# An antibody Fv against an archaeal mobile domain

The target was an archaeal protein containing the mobile domain of PEP-utilising enzymes. Its site was a largely hydrophobic helical patch, centred on a tryptophan and edged by lysines and an acidic loop.

Target sequence: MSSWWPAELRRVGVGLITLRLSAEGELRVVKSIQDVIKLWKEGPDGKIVLVEDAGTTTLAPVLPKLAGVVCTSGALGSHLAIVTRELQIPALMGTKLETSESLDRKRVAIQPDEGAGGVLLLSE

Starting Fv: VH: QVQLVQSGAEVKKPGSSVKVSCKASGYTSDFLAIEWVRQAPGQGLEWMGIIFIGEGAADYNQRFKGRVTITADESTSTAYMELSSLRSEDTAVYYCARWSLLRANGLDLWGQGTLVTVSS VL: DIVMTQTPLSLSVTPGQPASISCRSSQSLVSRNGNSDLHWYLQKPGQSPQLLIYEVSNRDSGVPDRFSGSGSGTDFTLKISRVEAEDVGVYYCMQRLGIQGTFGQGTKLEIK

Binder residues are marked heavy or light, and numbering is sequential along each chain. All structures and binding effects here were computed, not measured. Each candidate was made from, and compared with, the best design so far, called the reference.

## Around the central tryptophan and the prolines

The first candidate was light R96L, at a CDR-L3 arginine that lay against target W40. With leucine installed, the Fv was predicted to be an inferior binder. It could not be placed reliably on the target, so I can only infer that hydrophobicity was no substitute for arginine's reach or polarity.

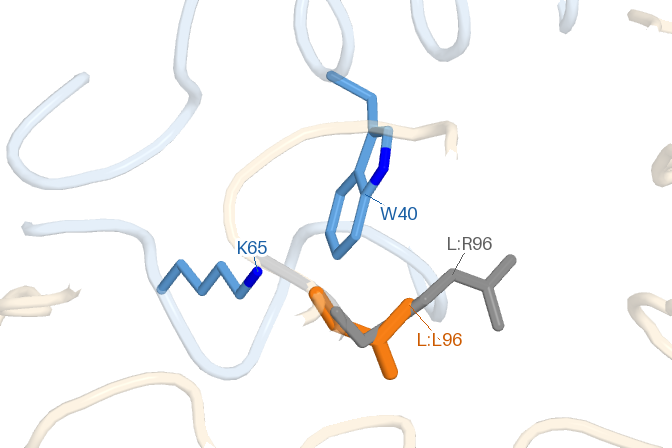
Light R96L with target W40 and K65, showing the old side chain in gray, the new one in orange and the target's residues in blue. The close-ups each come from a single predicted structure, whose polar contacts are dashed; the text counts only contacts that most of the models share.

Next came heavy F52V + light S31G + light D37Y. The phenylalanine had covered target I33, I37, W40 and P61, the serine had grazed D45 and K65, and the aspartate had formed a salt bridge with K65. With these in place, modelled binding was weaker than for the reference. Losing either the broad ring or the charge pair could have been responsible.

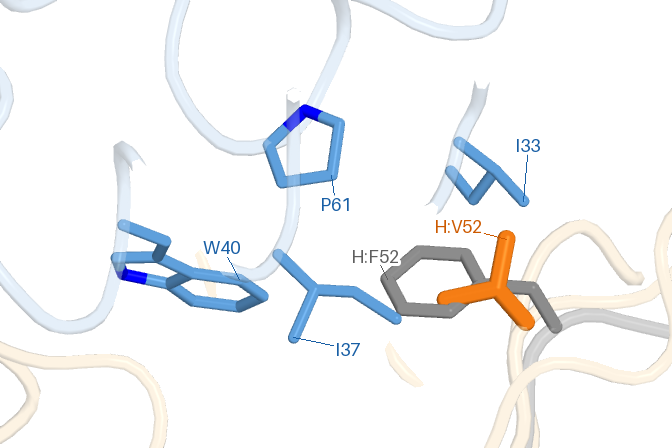
Heavy F52V, superposed on the reference pose, with target I33, I37, W40 and P61.

Heavy L101I altered a CDR-H3 leucine resting on target A60 and P64. This variant was expected to bind less tightly than the reference. The two side chains are isomers, so branching closer to the backbone may have spoiled the fit.

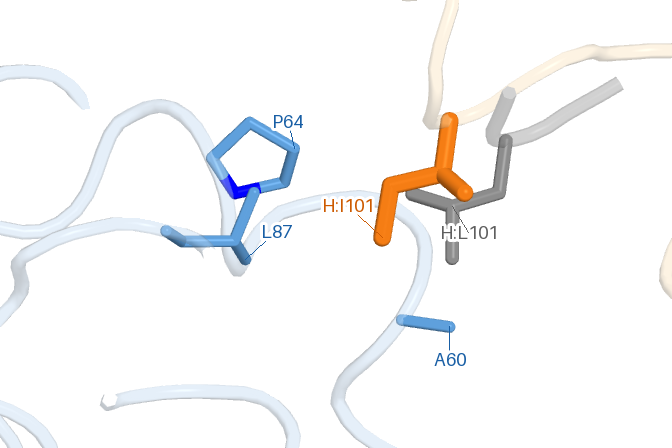
Heavy L101I with target A60, P64 and L87.

Heavy W99V + light S31R + light R96I replaced the tryptophan on target A60 and P61, the serine near D45 and K65, and the arginine on W40. The computed verdict was weakened binding. Valine offers far less surface than tryptophan, and a new arginine might have been repelled by target K65, though neither effect was isolated.

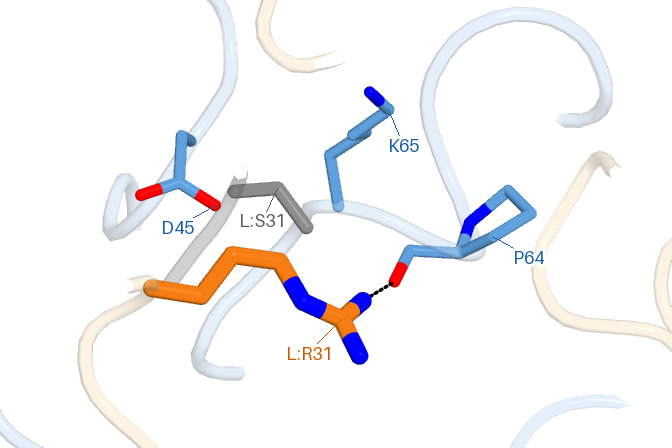
Light S31R with target D45, P64 and K65.

## Salt bridges and a backbone hydrogen bond

Heavy D59Y replaced a CDR-H2 aspartate that touched target I37 and formed a salt bridge with K41. Predicted binding was diminished by the change. Tyrosine is neutral and much larger, so lost charge pairing or crowding was the likely cost.

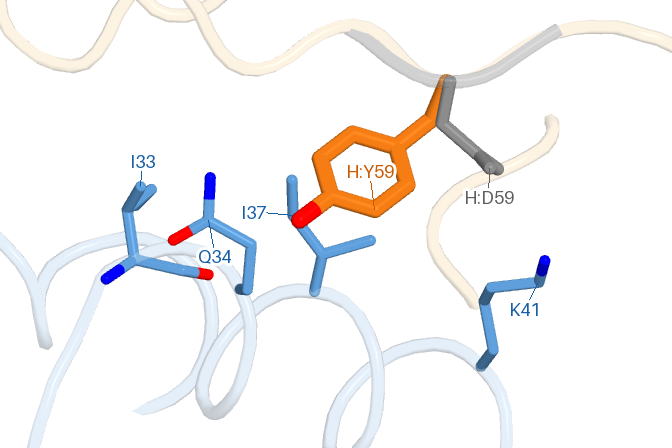
Heavy D59Y, superposed on the reference pose, with target I33, Q34, I37 and K41.

In heavy N105Q + light D37Y + light R96Q, the asparagine had touched target W40 and hydrogen-bonded to the P61 backbone, while the aspartate and arginine had met K65 and W40 respectively. On the prediction, I'd call this a loser for binding. Glutamine's extra methylene could have misplaced the amide, but the light-chain changes were equally plausible causes.

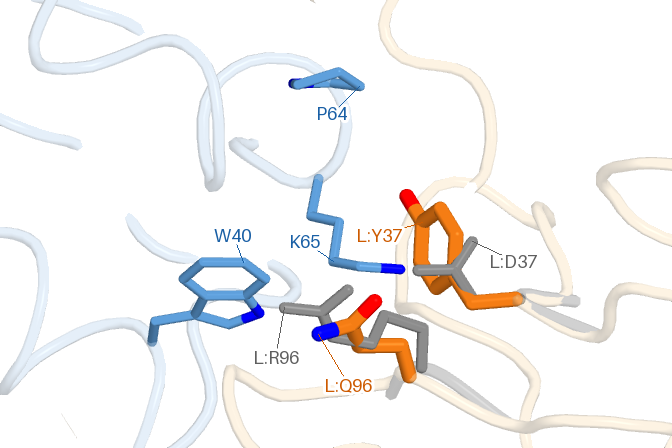
Light D37Y and light R96Q, superposed on the reference pose, with target W40, P64 and K65.

Light D37S changed only the CDR-L1 partner of target K65. With serine installed, the Fv was modelled as a poorer binder. Serine is unlikely to crowd anything, which pointed to the missing negative charge, something the tyrosine variants had also lacked.

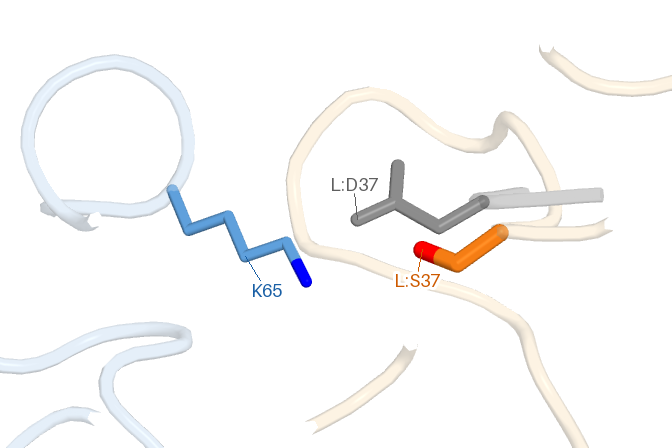
Light D37S with target K65.

Heavy N105I altered just the asparagine that lay on target W40 and bonded to the P61 backbone. With isoleucine in place, predicted binding fell below that of the reference. An isoleucine side chain cannot donate a hydrogen bond, which probably mattered even in these hydrophobic surroundings.

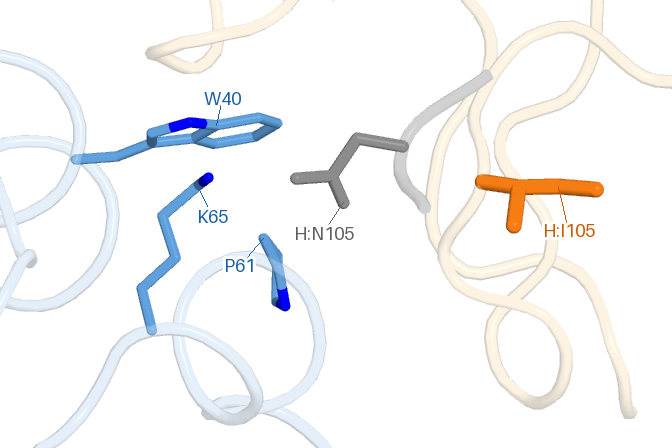
Heavy N105I, superposed on the reference pose, with target W40, P61 and K65.

## The hydrophobic face of the helices

Heavy I50V + heavy L101M + heavy N105L changed the isoleucine on target W40, the leucine on A60 and P64, and the asparagine bonded to P61. The variant was expected to hold the target less tightly. That fitted a need for the asparagine's amide, although altered packing at the other positions could have contributed.

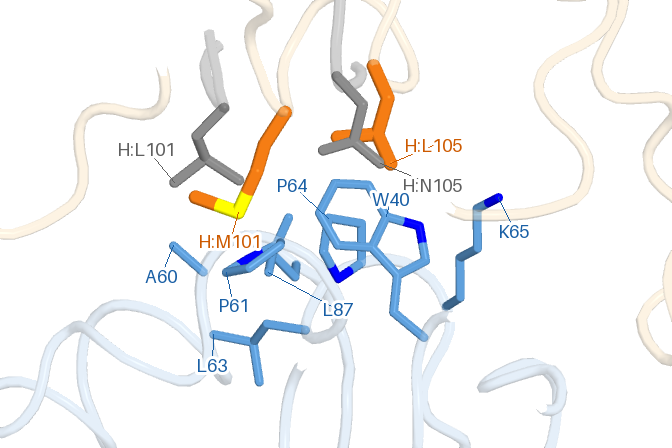
Heavy N105L and heavy L101M with target W40, A60, P61, L63, P64, K65 and L87.

Heavy W99D + light R96M + light G98W involved the ring on target A60 and P61, the arginine on W40, and a glycine whose backbone hydrogen-bonded to W40. The prediction was for weaker binding than the reference. A carboxylate against alanine and proline would be costly to desolvate, making the aspartate my main suspect.

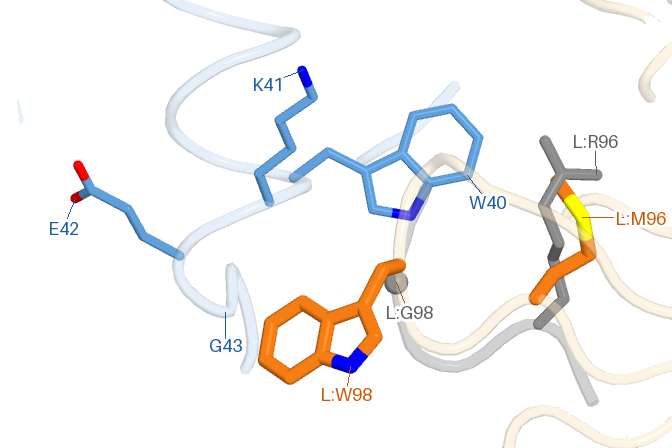
Light G98W and light R96M with target W40, K41, E42 and G43.

Heavy I50Y + heavy D59S + light I99L changed a contact with target W40, the salt bridge to K41, and a CDR-L3 isoleucine lying across I37, W40 and K41. Together they reduced computed binding. The lost charge or the tyrosine's bulk could explain this, and the leucine's own effect could not be separated.

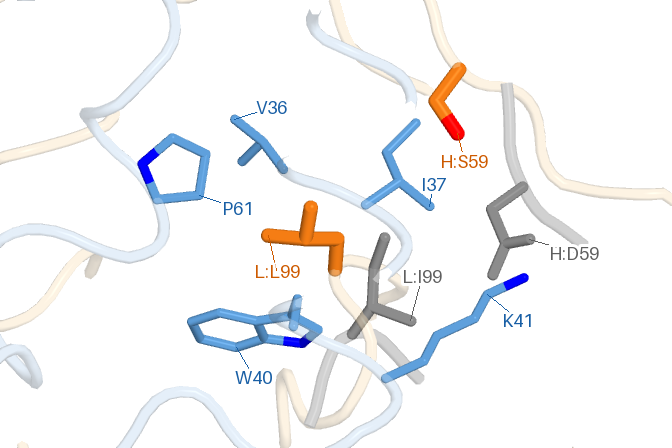
Light I99L and heavy D59S with target V36, I37, W40, K41 and P61.

Heavy F52R + light R96L + light I99L replaced the ring over target I33, I37, W40 and P61, along with the arginine and isoleucine beside W40. I'd call this a predicted loss. Arginine probably suited the nonpolar patch poorly, and light R96L had already fared worse alone. Like every candidate so far, it gave no dependable bound structure, leaving these explanations tentative. The starting design remained the reference.

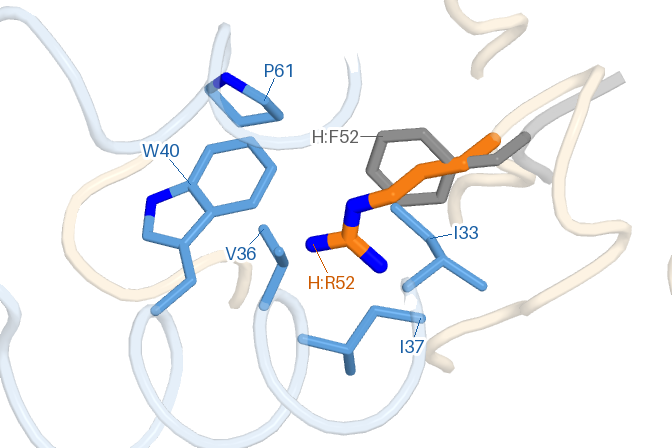
Heavy F52R, superposed on the reference pose, with target I33, V36, I37, W40 and P61.

## The light-chain loops and the edge of the site

Light G98R put a side chain on the glycine whose backbone bonded to target W40. With arginine installed, the Fv was predicted to be a far superior binder, and it became the reference. The arginine lay against target G43, and light L97 gained contact with target K65. A long, positive side chain plausibly suited this edge, with target E42 and D45 nearby, although no salt bridge appeared in this model.

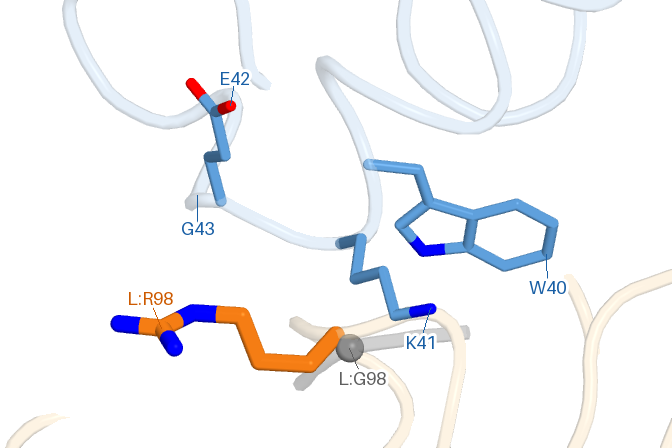
Light G98R with target W40, K41, E42 and G43.

On that background came heavy G54E + heavy W99F + light R32S. In the reference, the glycine had no consistent contact, the tryptophan touched target P61, and the arginine touched A67. With these in place, modelled binding was stronger, and all three were carried forward.

Light S32 now hydrogen-bonded to target D45 and the backbones of G46, K65 and A67, and rested against L66. Heavy F99 met target W40 as well as P61, heavy L101 gained contact with target P61, and heavy E54 still found no lasting partner. The small serine may have let CDR-L1 approach the target's backbone while phenylalanine fitted the centre better, but no single change could be credited.

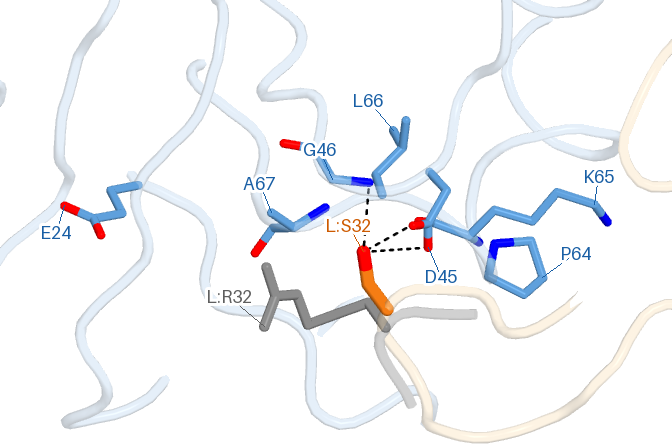
Light R32S with target E24, D45, G46, P64, K65, L66 and A67.

Light I99K replaced the isoleucine that covered target I37, W40 and K41 and shared a main-chain hydrogen bond with W40. The variant was expected to bind far less tightly than the reference, and was dropped. No trustworthy pose emerged, but a positive charge on a hydrophobic surface, next to target K41, was a likely liability.

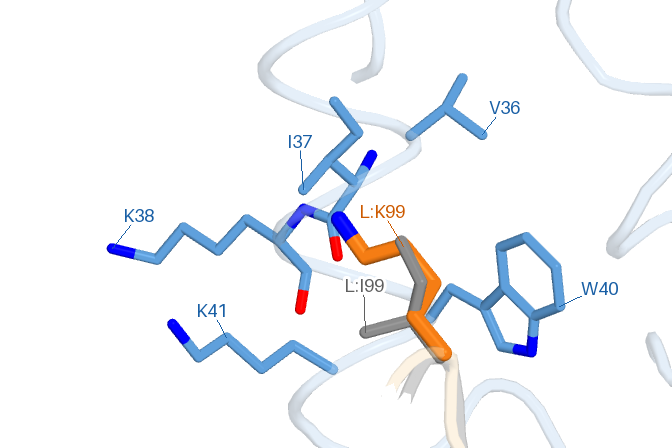
Light I99K, superposed on the reference pose, with target V36, I37, K38, W40 and K41.

Light R98N exchanged the arginine that, in the current reference, lay against target E42. The computed verdict was greatly weakened binding, so arginine stayed. Asparagine only brushed target W40. Light S32 also lost its bond to target G46, its main-chain bond to K65 and its packing against L66, while gaining a bond to the L66 backbone. Arginine's length and charge may therefore have helped seat CDR-L1 as well.

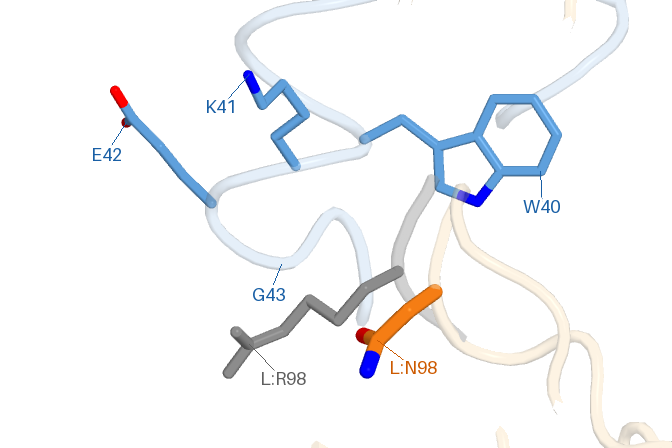
Light R98N with target W40, K41, E42 and G43.

Light I99L, this time alone, changed the isoleucine on target I37, W40 and K41. Predicted binding was enhanced, and the change was kept. Leucine retained the main-chain bond to target W40 and the packing against W40 and K41, but no longer touched I37. The contacts did not explain the gain, though moving the branch away from the backbone may have eased the loop's fit. Its earlier losses had come with other changes and on a different reference.

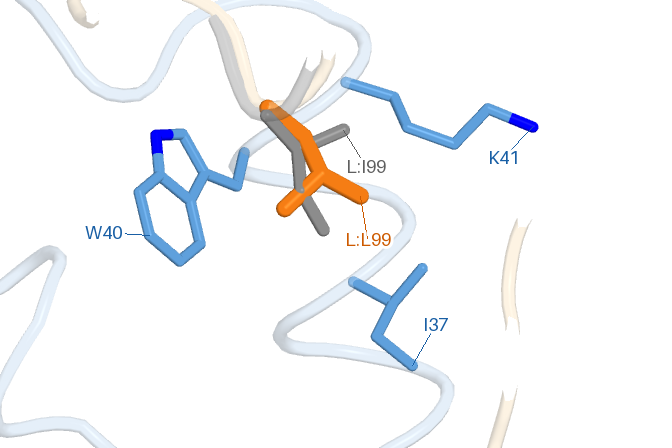
Light I99L with target I37, W40 and K41.

## The whole interface

The best design carried heavy G54E + heavy W99F + light R32S + light G98R + light I99L. It was predicted to bind far better than the start, with a confidently modelled interface.

Final Fv: VH: QVQLVQSGAEVKKPGSSVKVSCKASGYTSDFLAIEWVRQAPGQGLEWMGIIFIEEGAADYNQRFKGRVTITADESTSTAYMELSSLRSEDTAVYYCARFSLLRANGLDLWGQGTLVTVSS VL: DIVMTQTPLSLSVTPGQPASISCRSSQSLVSSNGNSDLHWYLQKPGQSPQLLIYEVSNRDSGVPDRFSGSGSGTDFTLKISRVEAEDVGVYYCMQRLRLQGTFGQGTKLEIK

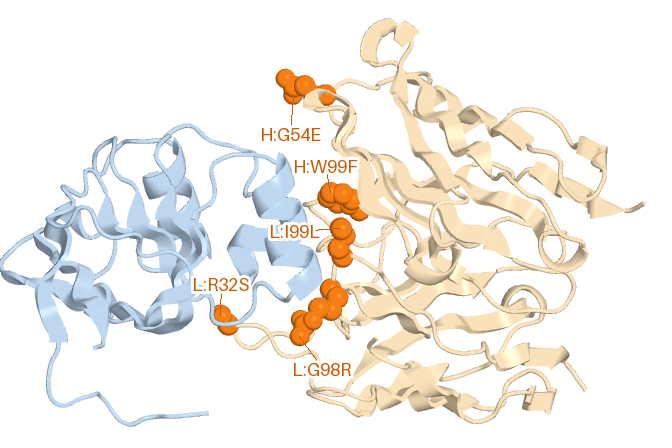
The final complex, with the target in pale blue, the binder in pale orange and the side chains that differ from the start as orange spheres.

At the centre, the predictions favored nonpolar side chains of particular shapes: heavy F52 over target I33, I37 and W40, heavy F99 on W40 and P61, heavy L101 on A60 and P61, and light L99 on W40 and K41. Alongside these, they favored keeping light R96 against target W40 and the short amide of heavy N105 on the target's P61 backbone.

At the rim, they favored complementary charges: heavy D59 for target K41, light D37 for target K65, and light R98, which formed a salt bridge with target D45 in the final model. A small hydrogen-bonding residue, light S32, appeared to suit the backbone around target G46 and K65, though neither it nor heavy F99 was tested alone.

The predictions argued against removing the acids paired with the target's lysines, making heavy N105 hydrophobic, shortening light R98 to a neutral residue, or placing new charges on the hydrophobic patch.